The target is a 2'-5' RNA ligase family protein from Halomarina: MYSLNAPIPADVETVARELQADLPEGCRPRDRLTLVVKRVGEGETDHRELAGRAREALSGASASHARLGGVGTFGDENGPVVHLRVESPDLERLHRRLCRSFDPVPDIESENYVPHVTLGRGGDAGAGTSFCEREVEPVEWQVSDLLLWSNRWREPVTSLALGR

The starting design is a 63-residue minibinder: MPRPLTDEEERANERVFREAEEAVRERGRRISFQDAFEDGFLAAVAAGELPEELRDFDFDFII

The predicted pose of the binder on its target:
Amino acid sequence: MYSLNAPIPADVETVARELQADLPEGCRPRDRLTLVVKRVGEGETDHRELAGRAREALSGASASHARLGGVGTFGDENGPVVHLRVESPDLERLHRRLCRSFDPVPDIESENYVPHVTLGRGGDAGAGTSFCEREVEPVEWQVSDLLLWSNRWREPVTSLALGR
Amino acid sequence: MPRPLTDEEERANERVFREAEEAVRERGRRISFQDAFEDGFLAAVAAGELPEELRDFDFDFII
């Protein structure tokens, strides 16, 4: 299975790792930090075909501006999903563009897509909500490329440039 | 850094993902994708098809 991920800058990673160190009891930190733009190629194994489709879908797309918003949670029966909010109308547009070429995952993609960086999962819902009160440095950056990421191999298989 | 998935683990993970999508499509707003996926993952761990160490790992398919 593959995804198109926005690279995470070193200063964003630093903010995320500092927050992860202080996660509430029972909130399990995610090992890898990712900013998913679109999940692609469920059941497909030829990454060259996926890369070709992705390049065509991204043709003429501009670089995306992104900014850290703050800490948020998604509510769930299995406990809260604690994350960094990524404020980016540009990434939301890029996601909708990609949904024209790749079927959206129900519930979490298309009109429900929220750009974010997951910090951890689980624990008490009240503790997760209280954690959202933390102030976050409003780091801003440009997303000038996407990574075609292999979940099986735990690595990017190629990089896809965006315009200026 | 977690190791690559085996062929069996990749097939089990793909199955869990597809079953979660089907569950959400069939039940609409009665189940979230995240809950459907985590329920299927834990069932696959109990069946010995996936290792529990992947639970809080870096799957890019869930939130």

The site combines strands and loops. The binder's opening loop lies against target R152 and W153, helix 1 runs past target M1, V105 and P106, and helix 2 faces acidic target D76 and E77. Helix 3 and the tail meet target R28, R30, R32, R39, R121 and R154, ending near target F74, I108 and H116.

All structures here are computed, and every gain, loss or unchanged result is an estimate rather than a measurement. Mutated positions always belong to the binder.

## Round 1

The mutations are E to S at position 38, R to D at 55 and F to I at 57. E38 rests on target N78, R55 sits near like-charged target R28, and F57 lies against target R154.

The result is a large predicted loss. No reliable bound structure emerges, so the cause is unclear.

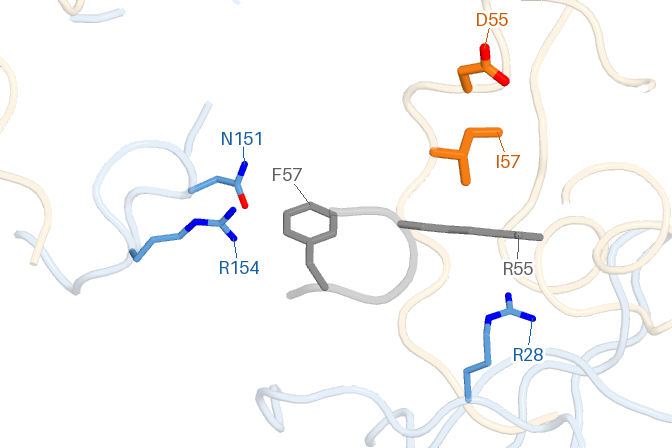
F57I and R55D overlaid on the earlier pose near target R28, N151 and R154, with old side chains gray, new ones orange and target residues blue. These views use one predicted model apiece and draw its polar contacts as dashes; the text follows the consensus of the predictions, so the two can differ.

## Round 2

Again from the start, we change P to I at position 2, L to A at 5 and N to K at 13. P2 grazes target D31 and R154, L5 lies along target R152 with a backbone hydrogen bond, and N13 touches target M1.

Predicted affinity decreases sharply, and the binder's placement becomes uncertain. Alanine may be too small to support the loop against target R152.

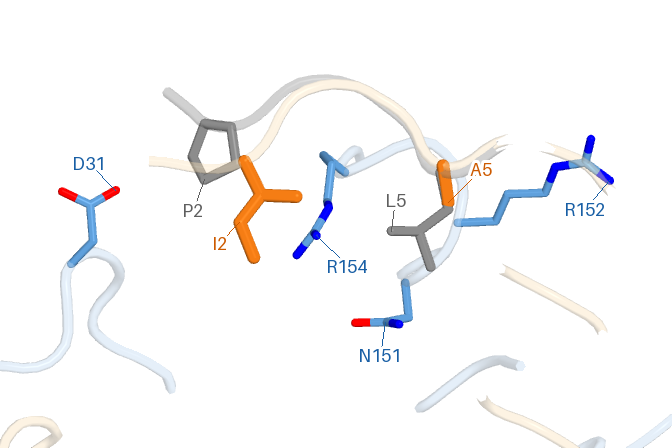
L5A and P2I overlaid on the earlier pose near target D31, R152 and R154.

## Round 3

Next come F to M at position 33, F to L at 59 and I to Y at 63. F33 contacts target V105, D107 and I108, F59 hydrogen-bonds through its backbone to target R30, and I63 nestles among target F74, I108 and H116.

The combination is expected to enhance affinity and becomes the best design so far. M33 keeps the same partners, L59 now rests on target R121, and Y63 stays against target F74 and I108 while making backbone hydrogen bonds with target H116 and T118. A better-seated tail may be responsible, though no mutation is tested alone.

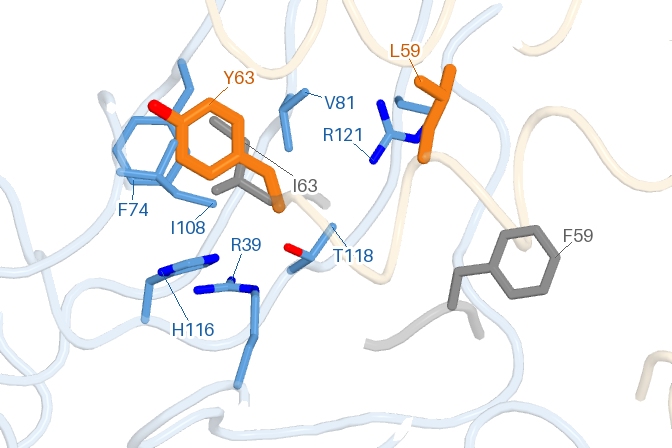
I63Y and F59L with target F74, I108, H116, T118 and R121.

## Round 4

On this new base we try L to R at position 5, E to D at 21 and F to W at 57. L5 lies along target R152, E21 touches target P106 near acidic target E42, and F57 now only brushes target N151 and R154.

A large predicted loss follows. W57 gains contacts with target N151, R152 and R154, and D21 retains target P106, but R5 loses the backbone-to-backbone bond with target R152. Placing arginine against arginine may outweigh the added packing.

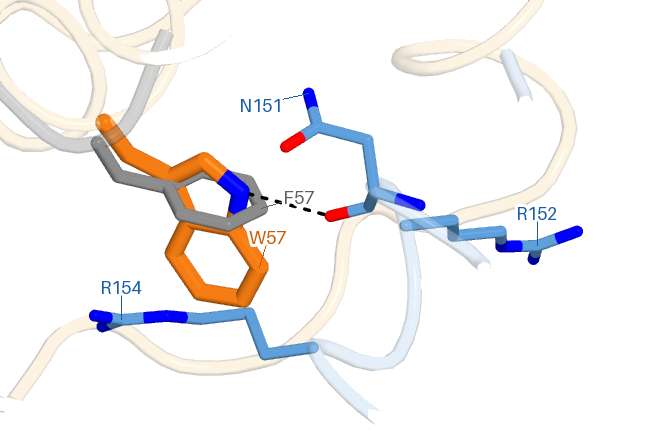
F57W with target N151, R152 and R154.

## Round 5

The mutations are M to L at position 1, D to S at 35 and F to L at 57. Binder M1 contacts target D31 and R32, D35 sits near like-charged target E77, and F57 skims target N151 and R154.

These changes are expected to reduce affinity greatly, leaving no dependable pose. Any relief of repulsion at position 35 fails to rescue the set.

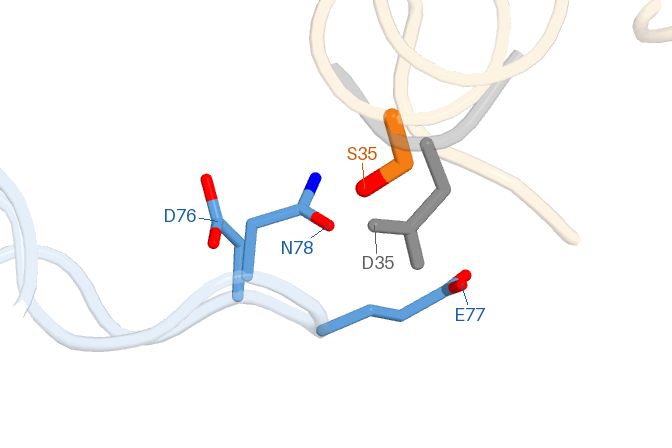
D35S with target D76, E77 and N78.

## Round 6

Here we change E to S at position 14, M back to F at 33 and D to Y at 60. E14 grazes target M1, M33 covers target V105, D107 and I108, and D60 forms salt bridges with target R30 and R121.

Predicted affinity decreases. S14 makes only light contact and F33 keeps the same partners, while Y60 leans on target R121 without either salt bridge. Losing an acid between two arginines is the likeliest cost.

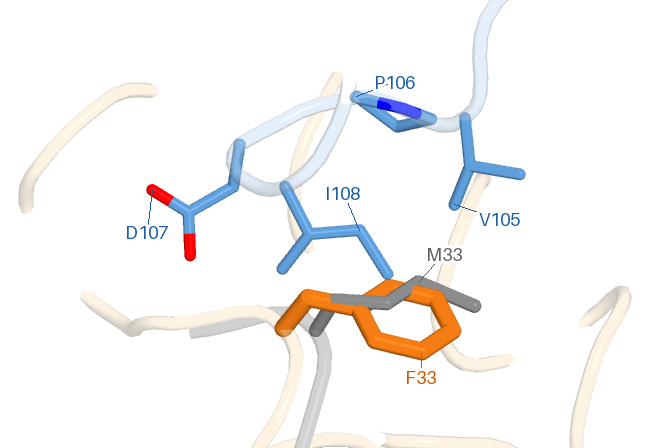
M33F with target V105, P106, D107 and I108.

## Round 7

We try E to L at position 21, F to Q at 57 and L to Y at 59. E21 touches target P106 near target E42, F57 brushes target N151 and R154, and L59 rests on target R121.

This gives a predicted loss. L21 retains target P106 and Q57 hydrogen-bonds to target R154, but Y59 hardly reaches target R121. Tyrosine may fit there less well than leucine.

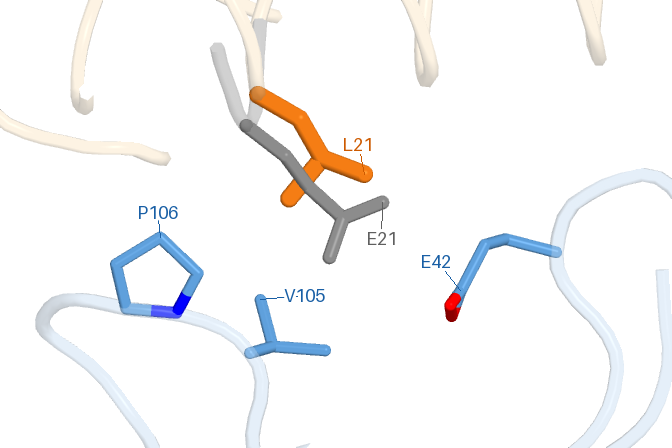
E21L with target E42, V105 and P106.

## Round 8

The mutations are N to A at position 13, E to Q at 14 and Q to M at 34. N13 touches target M1, E14 grazes it, and Q34 lightly contacts target V81, D107 and R121.

Predicted affinity is essentially unchanged, so the round 3 design stays. Q14 hydrogen-bonds to the backbone of target G43, A13 mostly gives up target M1, and M34 remains peripheral. Small effects may cancel.

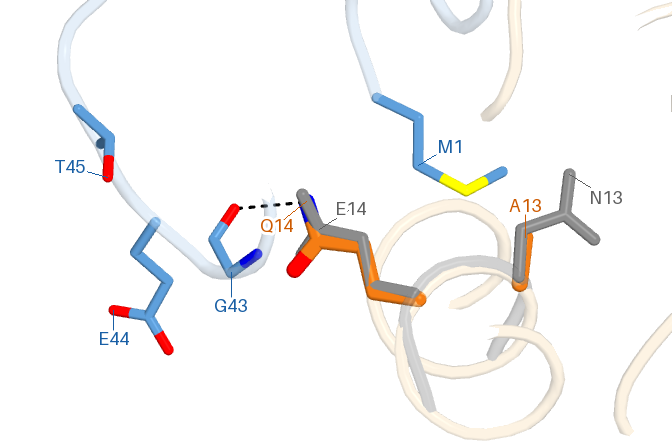
E14Q and N13A with target M1, G43, E44 and T45.

## Round 9

Now we change E to P at position 14, R to Y at 25 and F to V at 57. E14 skims target M1, R25 lies on target P106, and F57 brushes target N151 and R154.

The predicted loss is large, with no trustworthy placement. Proline lacks a backbone amide hydrogen and may disrupt helix 1.

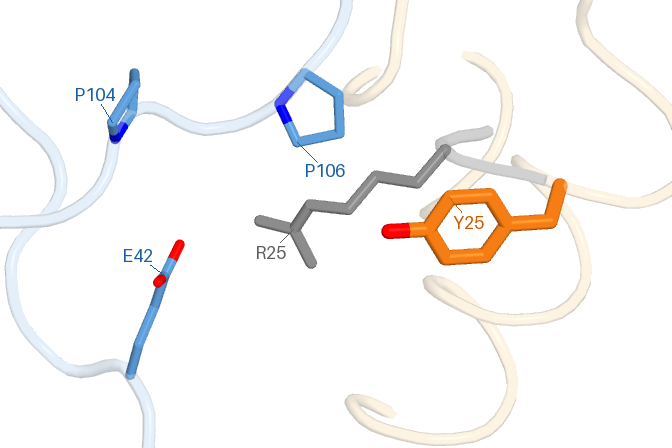
R25Y overlaid on the earlier pose near target E42, P104 and P106.

## Round 10

Next are E to Q at position 21, E to R at 38 and L to I at 54. E21 touches target P106 near target E42, E38 hydrogen-bonds to target N78, and L54 has no lasting target contact.

A predicted gain makes this the best design so far. Q21 lies on target V105 and P106, R38 forms a salt bridge with target D76, and I54 grazes target R154. Better charge matching probably helps, although removing the charge at position 21 was not enough in round 7.

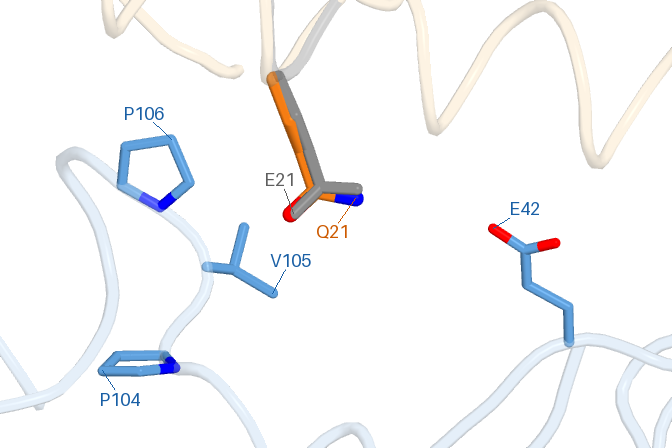
E21Q with target E42, P104, V105 and P106.

## Round 11

From that design we change P to Q at position 4, L to E at 5 and F to M at 61. P4 rests on target W153, L5 on target R152 and R154, and F61 among target M1, Y2, R39 and N151.

Predicted affinity decreases steeply, and no convincing complex forms. Losing nonpolar packing at both ends of the binder is a plausible cause.

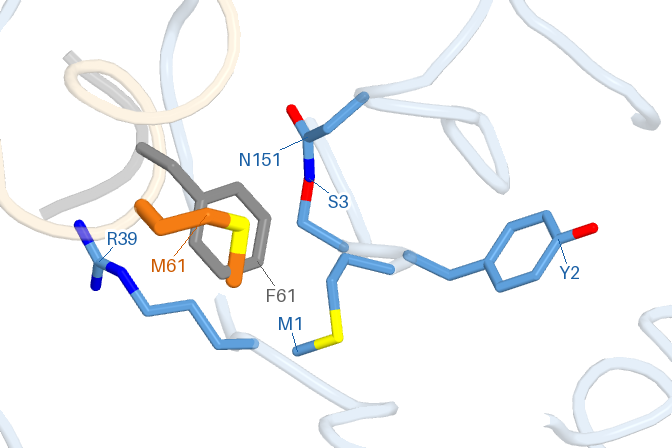
F61M with target M1, Y2, S3, R39 and N151.

## Round 12

The mutations are F to I at position 17, F to M at 37 and F to W at 61. F17 spans target M1 and V105, F37 grazes target M1, and F61 sits among target M1, Y2, R39 and N151.

The set is expected to reduce affinity. W61 adds target V105 and a hydrogen bond to the backbone of target Y2, but I17 loses target V105 and M37 has no persistent contact. Binder L5 also loses its backbone-to-backbone bond with target R152, so the new ring may come with a poorer overall fit.

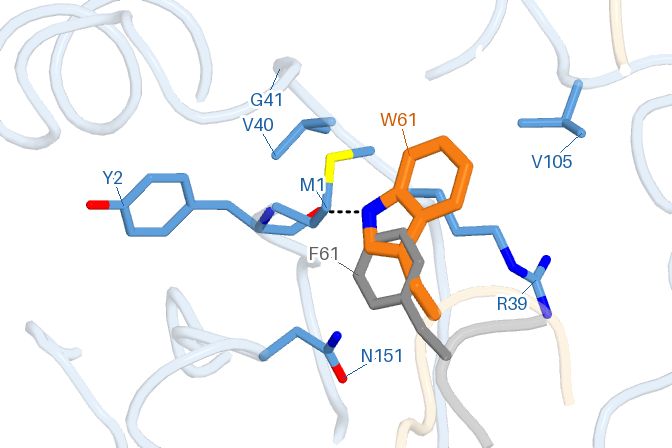
F61W with target M1, Y2, R39, V105 and N151.

## Round 13

We try Q to M at position 21, V to A at 24 and F to Y at 61. Q21 touches target V105 and P106, V24 touches target P106, and F61 occupies its pocket beside target Y2.

The outcome is a predicted loss. All three keep their partners, and Y61 adds a hydrogen bond to the backbone of target Y2. Binder L5, however, no longer rests on target R152 and R154, suggesting an indirect cost at the opening loop.

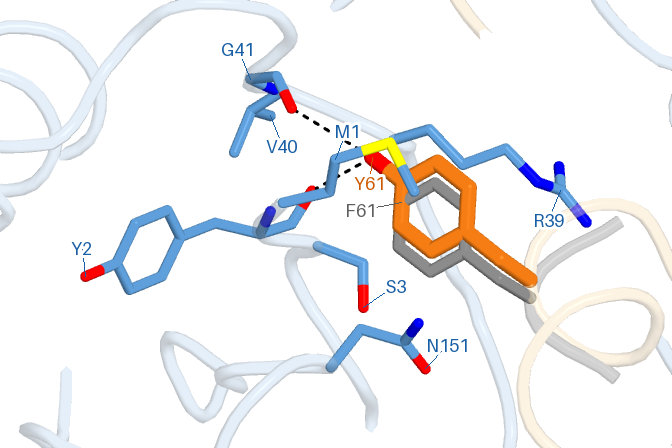
F61Y with target M1, Y2, R39 and N151.

## Round 14

Here we change R to L at position 38, F to Y at 57 and L to Y at 59. R38 pairs with target D76, F57 lies against target R154, and L59 against target R121.

Predicted affinity decreases markedly. L38 touches target N78 but cannot form the salt bridge, Y57 only skims target R154, and Y59 has just a backbone bond with target R121. Binder M1 also loses contacts, so the damage is probably shared.

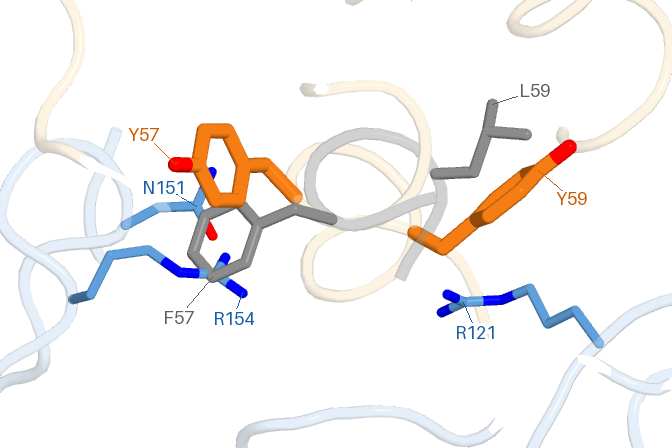
F57Y and L59Y with target R121, N151 and R154.

## Round 15

The mutations are E to D at position 10, R to P at 29 and S to T at 32. E10 hydrogen-bonds to the backbone of target M1 and touches target R152, R29 has no regular partner, and S32 grazes target D107.

The predicted effect is neutral, and the round 10 design stays. D10 keeps target R152 but drops the hydrogen bond, which binder E14 now supplies, perhaps compensating. P29 and T32 remain marginal to the interface.

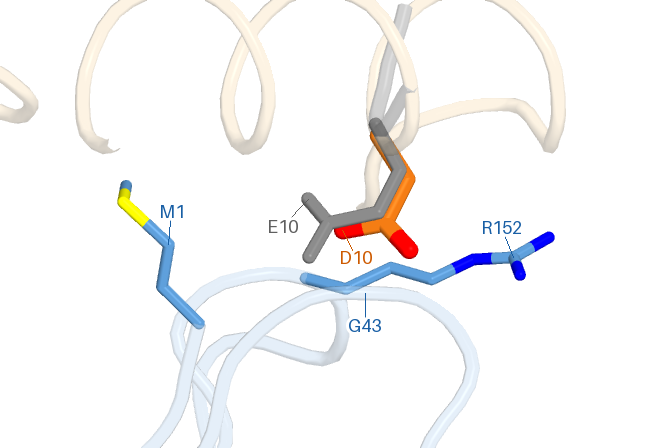
E10D with target M1, G43 and R152.

## Round 16

We combine E to D at position 10, E to Q at 14 and Q to L at 34. E10 contacts target M1 and R152, E14 touches target G43, and Q34 brushes target F74, G75, D76 and V81.

No appreciable change in affinity is predicted. D10 again loses its hydrogen bond, Q14 gains one to the backbone of target G43, and L34 makes only light contact. These positions appear fairly tolerant.

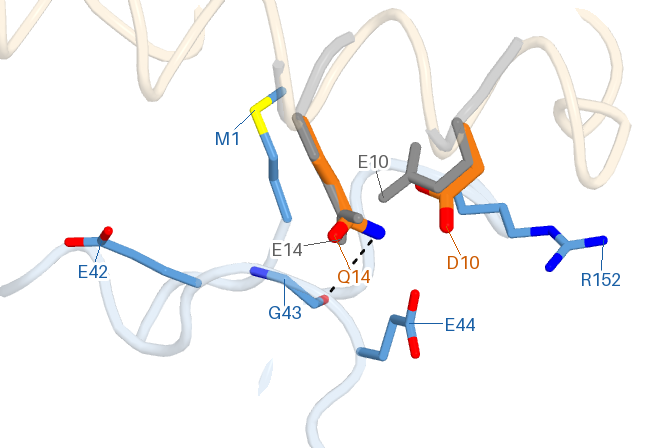
E14Q and E10D with target M1, G43 and R152.

## Round 17

The mutations are R to S at position 3, L to E at 5 and F to L at 61. R3 makes a backbone hydrogen bond with target R154, L5 lies on target R152 and R154, and F61 contacts target M1, Y2, R39 and N151.

They are expected to reduce affinity substantially, and the pose cannot be resolved. As in round 11, losing both the leucine and the aromatic ring may remove two anchors.

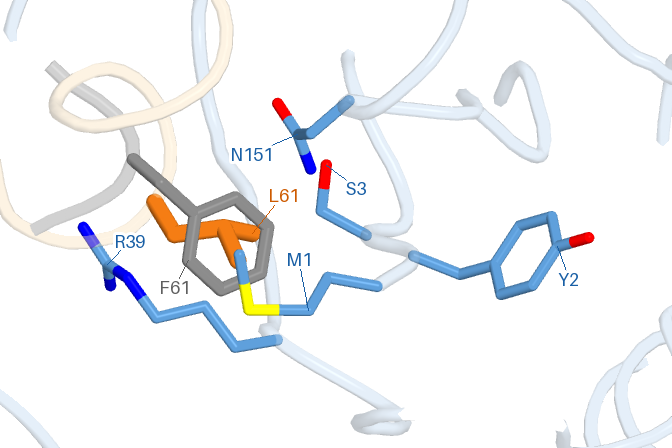
F61L with target M1, Y2, S3, R39 and N151.

## What the target wants

The best design overall comes from round 10. It carries Q21, M33, R38, I54, L59 and Y63, with a large predicted gain over the start and a confidently modelled interface: MPRPLTDEEERANERVFREAQEAVRERGRRISMQDAFRDGFLAAVAAGELPEEIRDFDLDFIY

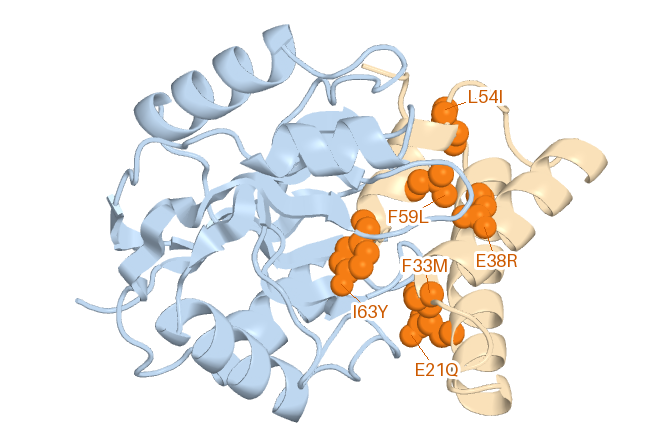
The final complex, with the target pale blue, the binder pale orange and side chains that differ from the start as orange spheres.

Since mutations always came in groups, preferences at single positions are inferences. The predictions favor nonpolar anchors: L5 against target R152, F17 across target M1 and V105, F57 against target R154, and F61 beside target Y2 and R39. They also favor L59 on target R121, Y63 against target F74, I108 and H116, and a hydrophobic side chain such as M33 on target V105 and I108.

Charge preferences are local: acidic D60 between target R30 and R121, basic R38 beside target D76, and neutral, polar Q21 near target E42 and P106. Binder positions 10, 13, 14, 29, 32 and 34 accept some variation.

The predictions argue against a small or charged residue at position 5, tyrosine at 59 or 60, proline within helix 1, and replacing the phenylalanines at 57 and 61, even when the substitute adds a hydrogen bond.